Q: What chemical problem does this site on type-4 uracil-DNA glycosylase pose for a binder?

A: It offers the exposed edge of a beta strand, whose backbone needs hydrogen-bond partners, beside a hydrophobic patch bordered by charged side chains. A binder has to cover the greasy surface without leaving polar groups buried and unpaired. All structures and binding outcomes here come from computation, not experiment.

Q: These are the starting sequences.

Target: MMKQIQMQKLMKEIQECKKCFLWKTRNIPLIGDGNIDANIMFIGEAPGYYEDLKGKAFVGNAGKIFDQLLEIAKLKRSQIYITNILKCHPPKNKDPTSDSIKHCIKYLFVQLKIVKPKIIVTLGKYATKELFLRVKIPFTKISDIHGSVFKIKSSYGMVKLIAMYHPSSACHNPFLLSILKEDMKKCF

Binder, a 68-residue miniprotein: MSRRLTESEVLREARRQGLVLEEYDNERVYRLVVLAIQVVAREAGVSPDEVRLTVDLKDDGVEITYRV

How do they meet?

A: The binder's second strand pairs with the target's strand at Val149 and Lys151, while its second helix lies against the stretch from Ile137 to Ile145. Every residue we number above 68 belongs to the target. Each design is made from, and compared with, the best one so far, called the template.

Q: The first design changes leucine 57 to valine. Leu57, in the second strand, rests against Ile137 and Ile152 and shares backbone hydrogen bonding with Lys151. What happens?

A: The predicted effect is positive, and this becomes the template. Val57 keeps the backbone pairing and Ile152 but lets go of Ile137, which the binder's Val29 now touches. Valine's branched side chain suits strands and may let the neighboring helix settle closer.

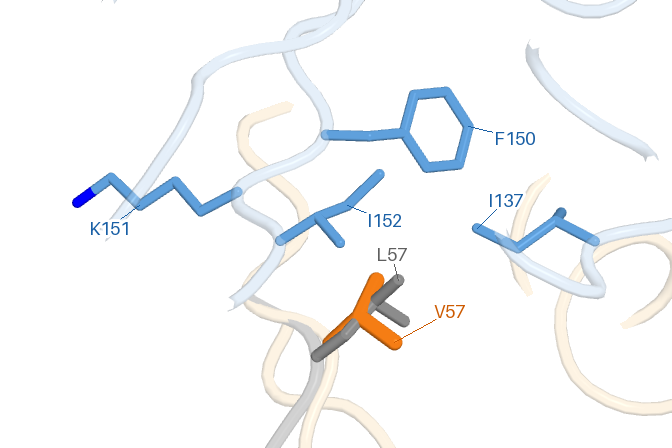
Leucine 57 to valine near Ile137, Phe150, Lys151 and Ile152, with the old side chain gray, the new one orange and target residues blue. Only one of the repeated predictions is pictured each time, with dashes for its possible hydrogen bonds; the text follows the consensus of the predictions, so the two can differ.

Q: What about valine 10 to isoleucine? Val10, in the first helix, has no lasting contact with the target.

A: It is predicted to strengthen binding greatly and is carried forward. Ile10 stays away from the target too, though Val57 now reaches Ile137. The contacts hardly explain so large a gain; the extra carbon may improve packing within the binder.

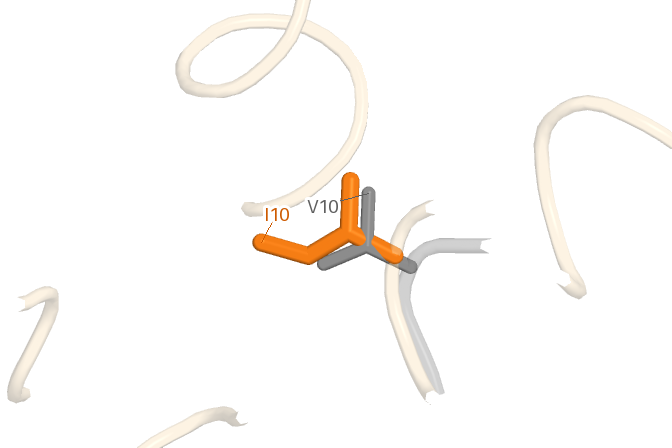
Valine 10 to isoleucine, with no target residue close enough to draw.

Q: Next come leucine 32 to isoleucine and valine 57 to isoleucine. Leu32, in the second helix, has no regular target contact; Val57 touches Ile137, Ile152 and the Lys151 backbone.

A: Together they are predicted to weaken binding sharply, so the template stays. Ile32 makes no steady contact, and Ile57 loses Ile152. The binder's Val29 also leaves Ile137, and its Asp49 no longer nestles against His146. Altered internal packing could be shifting the interface, but either replacement might be responsible.

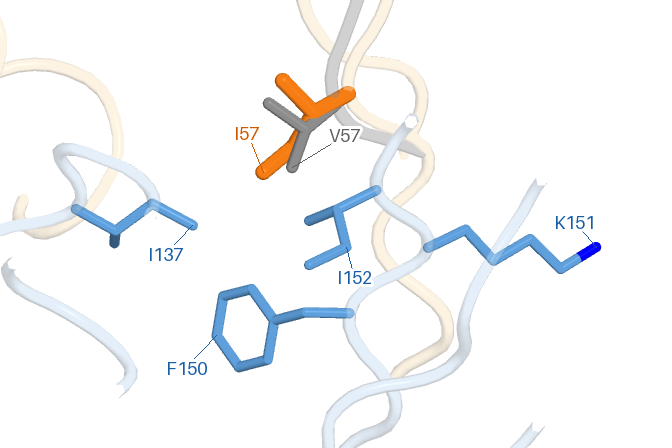
Valine 57 to isoleucine beside Ile137, Phe150, Lys151 and Ile152.

Q: And arginine 52 to isoleucine with leucine 53 to isoleucine? Arg52, in a loop, lies against Gly147 and Lys186 and forms a salt bridge with Asp183. Leu53, in the second strand, hydrogen-bonds through its backbone to Ser148 and Val149.

A: The predicted effect is strongly negative, and both are dropped. The modelled complex is too uncertain to read contacts from. Isoleucine cannot form the salt bridge, a plausible cost, though the change at 53 may also contribute.

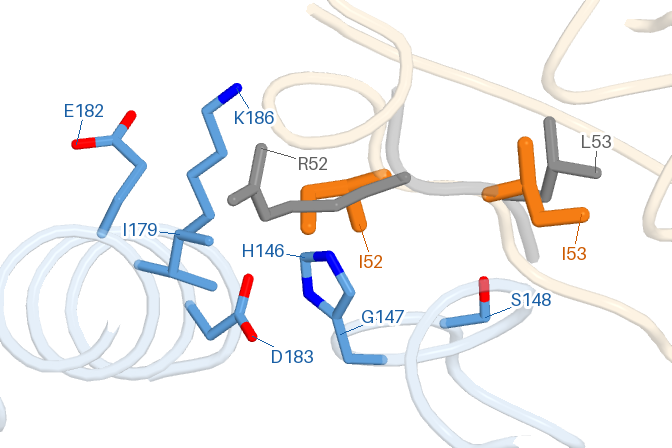
Arginine 52 and leucine 53, each to isoleucine, near Gly147, Ser148, Asp183 and Lys186.

Q: How does asparagine 26 to tryptophan fare? This loop residue only grazes Lys136 and Pro138.

A: Predicted binding weakens greatly, and the template is unchanged. No reliable binding arrangement emerges. The bulky ring may crowd the edge of the site or disturb the loop leading into the second helix.

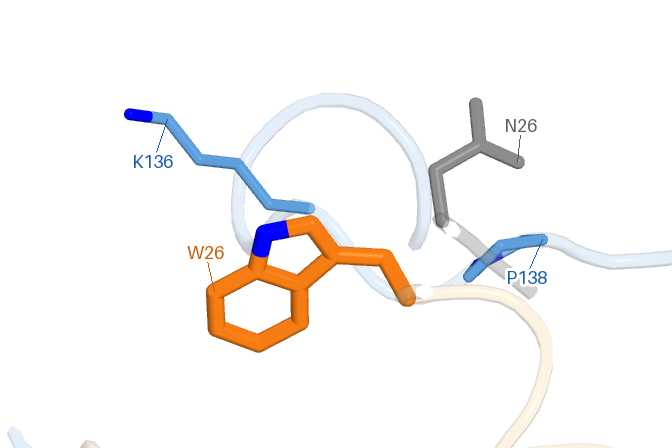
Asparagine 26 to tryptophan beside Lys136 and Pro138.

Q: Consider tyrosine 30 to phenylalanine. From the second helix, Tyr30 contacts Phe139, Thr140, Asp144 and Ile145, hydrogen-bonding to Asp144 and the backbone of Thr140 and Lys141.

A: The predicted effect is negative, so tyrosine stays. Phe30 still sits against Thr140, Asp144 and Ile145 but loses Phe139 and the hydrogen bonds. The binder's Asp49 and Val57 also loosen from His146 and Ile137, respectively. Only the hydroxyl is removed, which suggests that it anchors the ring in this partly polar pocket.

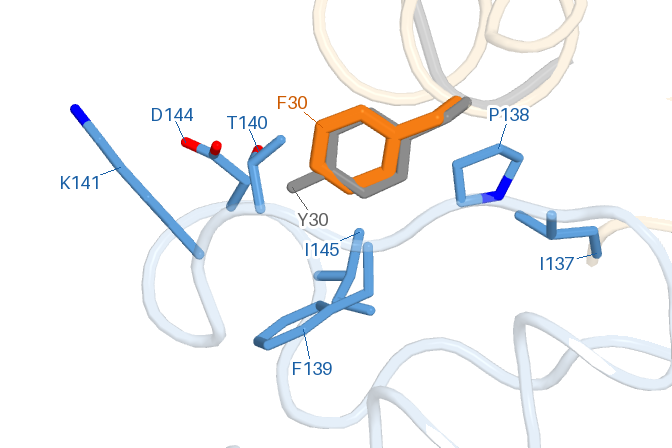
Tyrosine 30 to phenylalanine among Phe139, Thr140, Lys141, Asp144 and Ile145.

Q: What of valine 34 to histidine with leucine 53 to glutamine? Val34, on the second helix, touches Asp144, and Leu53 bonds through its backbone to Ser148 and Val149.

A: This pair is predicted to weaken binding severely and is set aside. The binder has no dependable placement. Histidine may be too large for its spot, or glutamine may poorly support the pairing strand; the two effects cannot be separated.

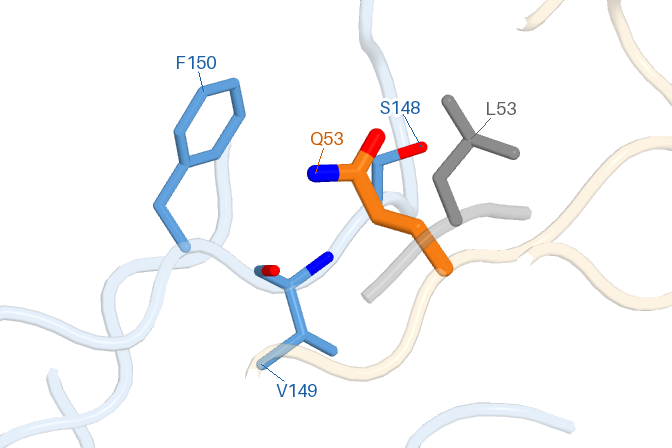
Leucine 53 to glutamine, overlaid on the template's pose near Ser148, Val149 and Phe150.

Q: Another design takes valine 29 to serine and arginine 52 to glutamate. Val29, in the second helix, touches Ile137, while Arg52 pairs with Asp183.

A: The predicted effect is heavily negative, and the template stands. With the complex uncertain, only general chemistry offers reasons: serine gives up hydrophobic surface, and glutamate would put a negative charge near Asp183. Either could hurt.

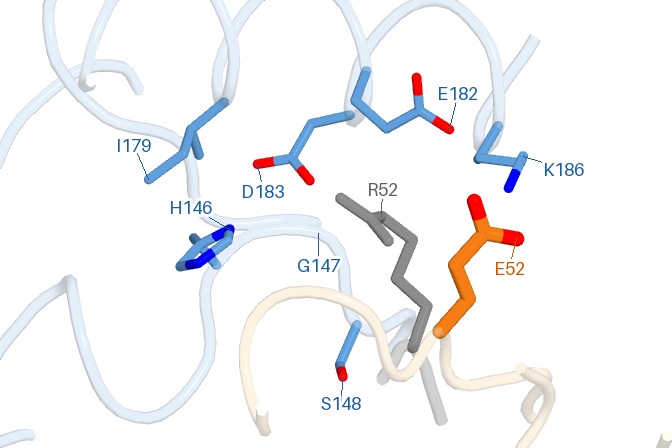
Arginine 52 to glutamate, overlaid on the template's pose near Glu182, Asp183 and Lys186.

Q: What does asparagine 26 to arginine do, where Asn26 brushes Lys136 and Pro138?

A: It is predicted to weaken binding greatly and is not kept. The binder again lacks a trustworthy position. Repulsion from Lys136 is possible, but uncharged tryptophan also does badly, so bulk or loop shape may be the shared problem.

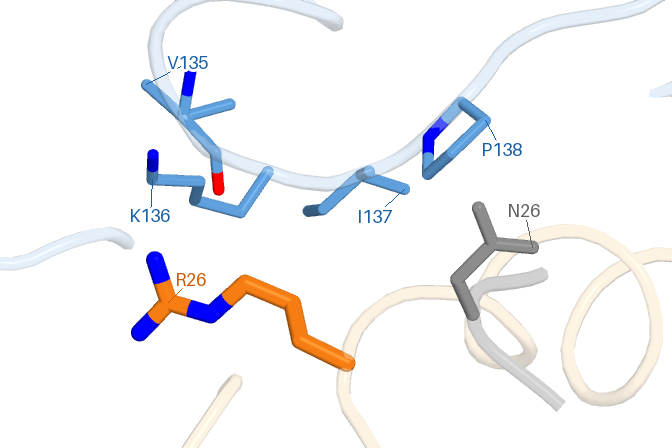
Asparagine 26 to arginine, overlaid on the template's pose near Lys136, Ile137 and Pro138.

Q: Now take tyrosine 30 to aspartate with valine 33 to tyrosine. Tyr30 fills the pocket by Thr140 and Asp144; Val33, a helical turn along, rests on Phe150.

A: A large negative effect is predicted, so neither is retained. No convincing complex forms in the model. Aspartate would remove the ring and bring like charge toward Asp144, while tyrosine at 33 may crowd Phe150.

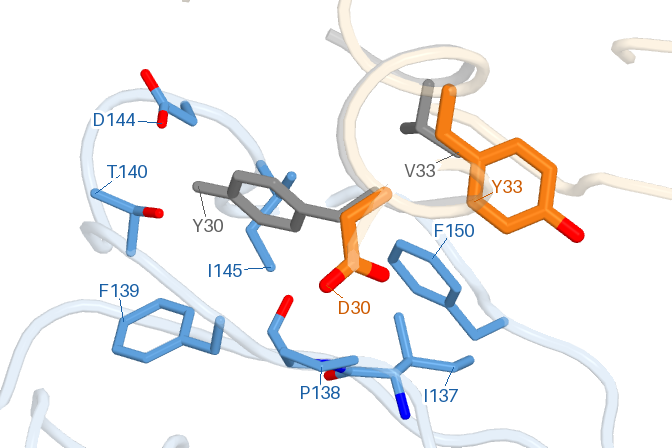
Tyrosine 30 to aspartate and valine 33 to tyrosine, overlaid on the template's pose near Thr140, Asp144, Ile145 and Phe150.

Q: And glutamate 27 to aspartate with valine 57 to isoleucine? Glu27, in the loop, touches Pro138; Val57 meets Ile137, Ile152 and the Lys151 backbone.

A: The predicted effect is about neutral, leaving the template in place. Both new residues keep those contacts, and Ile137 now meets the binder's Tyr30 instead of Val29. Ile57 seems tolerable here, which casts suspicion on Ile32 in the earlier pair without proving it.

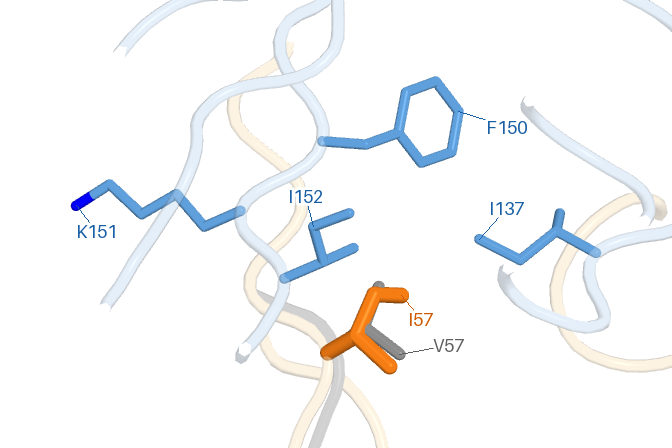
Valine 57 to isoleucine next to Ile137, Phe150, Lys151 and Ile152.

Q: How about aspartate 56 to asparagine? Asp56, in the second strand, only skims Lys151 and Met158.

A: Predicted binding is essentially unchanged, and Asp56 stays. Asn56 touches the same residues just as lightly, so the charge probably contributes little despite the nearby lysine.

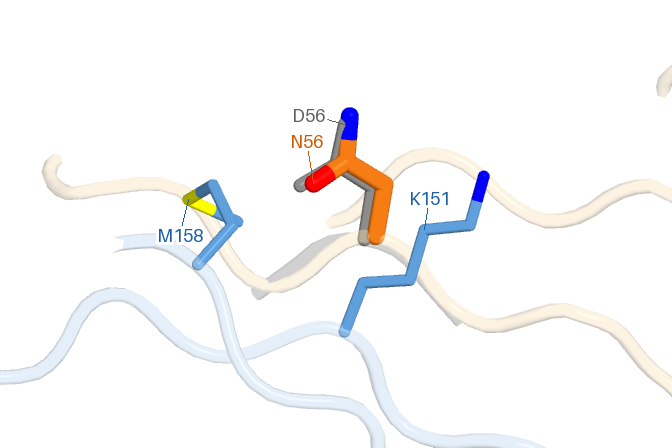
Aspartate 56 to asparagine beside Lys151 and Met158.

Q: Then there is aspartate 25 to proline with asparagine 26 to glutamate. In this loop, Asp25 has no consistent target contact and Asn26 grazes Lys136 and Pro138.

A: The pair is predicted to strengthen binding and becomes the template. Pro25 stays clear of the target, Glu26 still only grazes it, and Val57 loses Ile137, so contacts do not explain the gain. Proline may stiffen the loop, and glutamate may suit the start of the helix or the charge of Lys136. Neither can take sole credit.

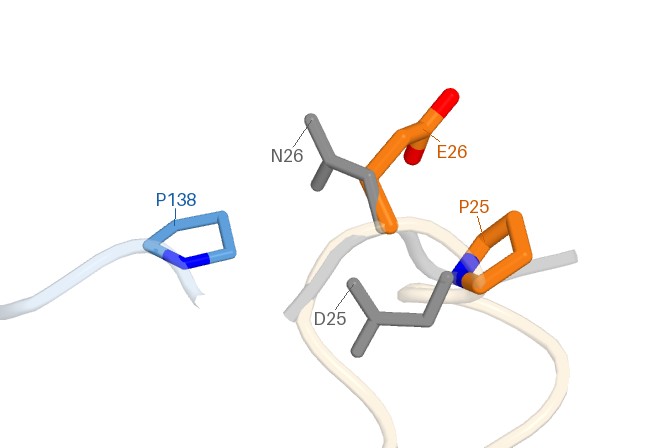
Aspartate 25 to proline and asparagine 26 to glutamate near Pro138.

Q: What follows from aspartate 49 to serine? Asp49, in a loop, hydrogen-bonds to His146 and leans on it and Ile179.

A: The predicted effect is roughly neutral, so the template holds. Ser49 only brushes His146, and the binder's Tyr30 loses a contact with Pro138. The hydrogen bond apparently adds little, perhaps because water can replace it.

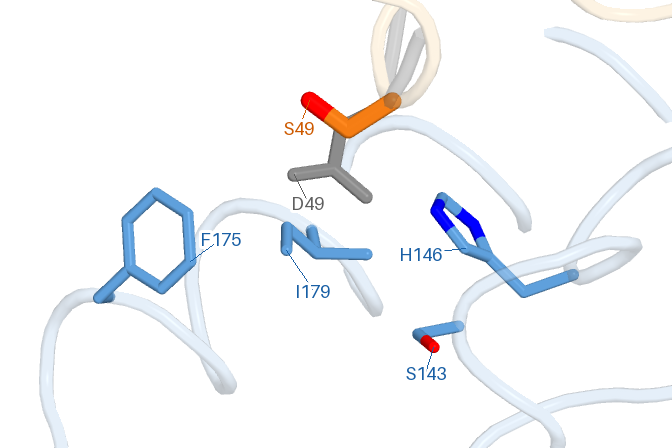
Aspartate 49 to serine near His146, Phe175 and Ile179.

Q: What about isoleucine 37 to arginine with lysine 58 to glutamate? Ile37, in the second helix, lightly touches Asp144, Ile145 and Ser148. Lys58, in the second strand, has no steady target contact.

A: They are predicted to weaken binding and are left behind. Arg37 lies against Asp144 and hydrogen-bonds to its backbone and to His146, including that residue's backbone. Glu58 stays off the target, and Tyr30 loses Pro138. The new bonds may not repay the cost of shielding arginine from water, or the charge reversal at 58 may be unfavorable.

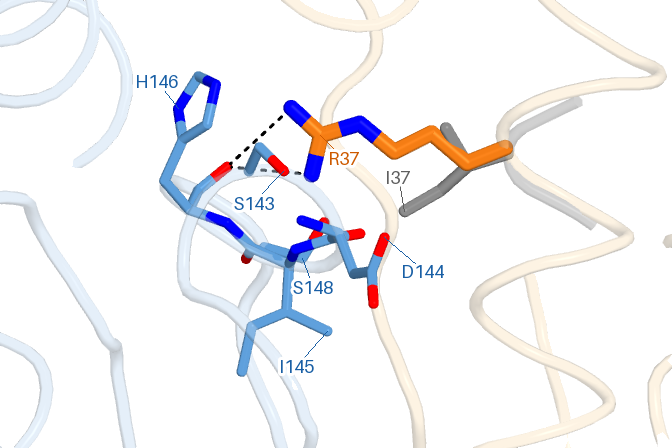
Isoleucine 37 to arginine near Asp144, Ile145, His146 and Ser148.

Q: And tyrosine 30 to arginine with threonine 54 to isoleucine? Tyr30 now spans Ile137 to Thr140, plus Asp144 and Ile145, with its hydrogen bonds intact. Thr54, in the second strand, touches Lys151.

A: The predicted effect is strongly negative, and the template stays. Arg30 touches only Phe139, while Ile54 keeps Lys151. The binder's Val33 gains Phe139, but Glu27 leaves Pro138 and Asp49 stops resting on His146 and Ile179. The emptied tyrosine pocket is the likelier cause, though this design does not isolate it.

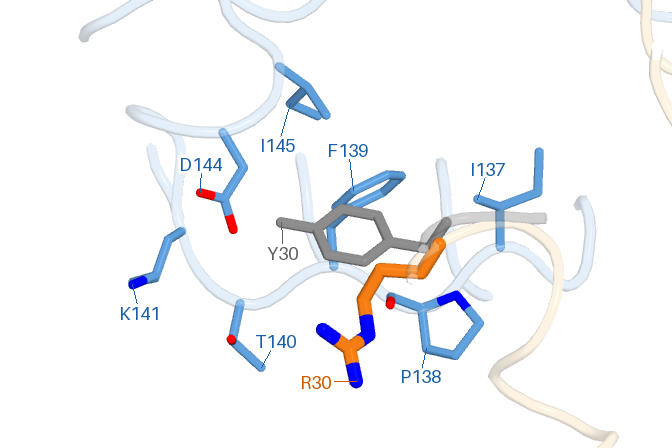
Tyrosine 30 to arginine near Pro138, Phe139, Thr140, Asp144 and Ile145.

Q: Which design is best overall?

A: The one carrying Ile10, Pro25, Glu26 and Val57. It is predicted to bind much more strongly than the start, with a confidently modelled interface.

Final sequence: MSRRLTESEILREARRQGLVLEEYPEERVYRLVVLAIQVVAREAGVSPDEVRLTVDVKDDGVEITYRV

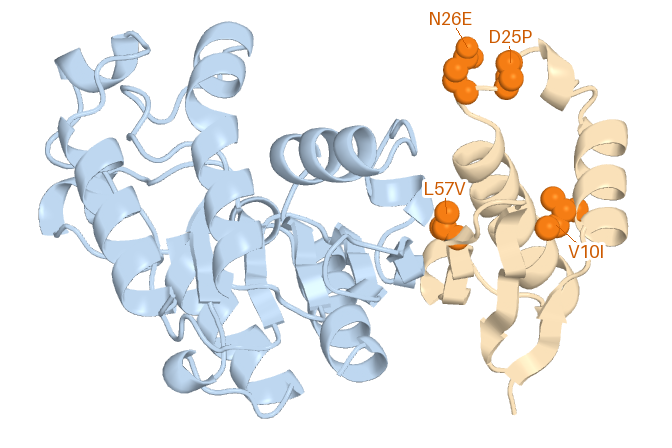
The final complex, with the target pale blue, the binder pale orange and the side chains that differ from the start as orange spheres.

Q: What does this target want from a binder?

A: The predictions favor a strand whose backbone at 53, 55 and 57 pairs with the target around Val149 and Lys151, and a tyrosine at 30, offering both a ring for packing and a hydroxyl for Asp144 and the nearby backbone. Compact hydrophobic side chains at 29, 33, 55 and 57 cover Ile137, Phe150 and Ile152. Arg52, paired with Asp183, looks worth keeping, though it is never replaced alone. Positions 49 and 56 accept similar small polar residues.

Off the main contact surface, the predictions favor isoleucine at 10 and proline with glutamate at 25 and 26. They argue against tryptophan or arginine at 26, against losing the tyrosine at 30 and, less certainly, against replacing Leu32 or Leu53 or enlarging Val33 or Val34.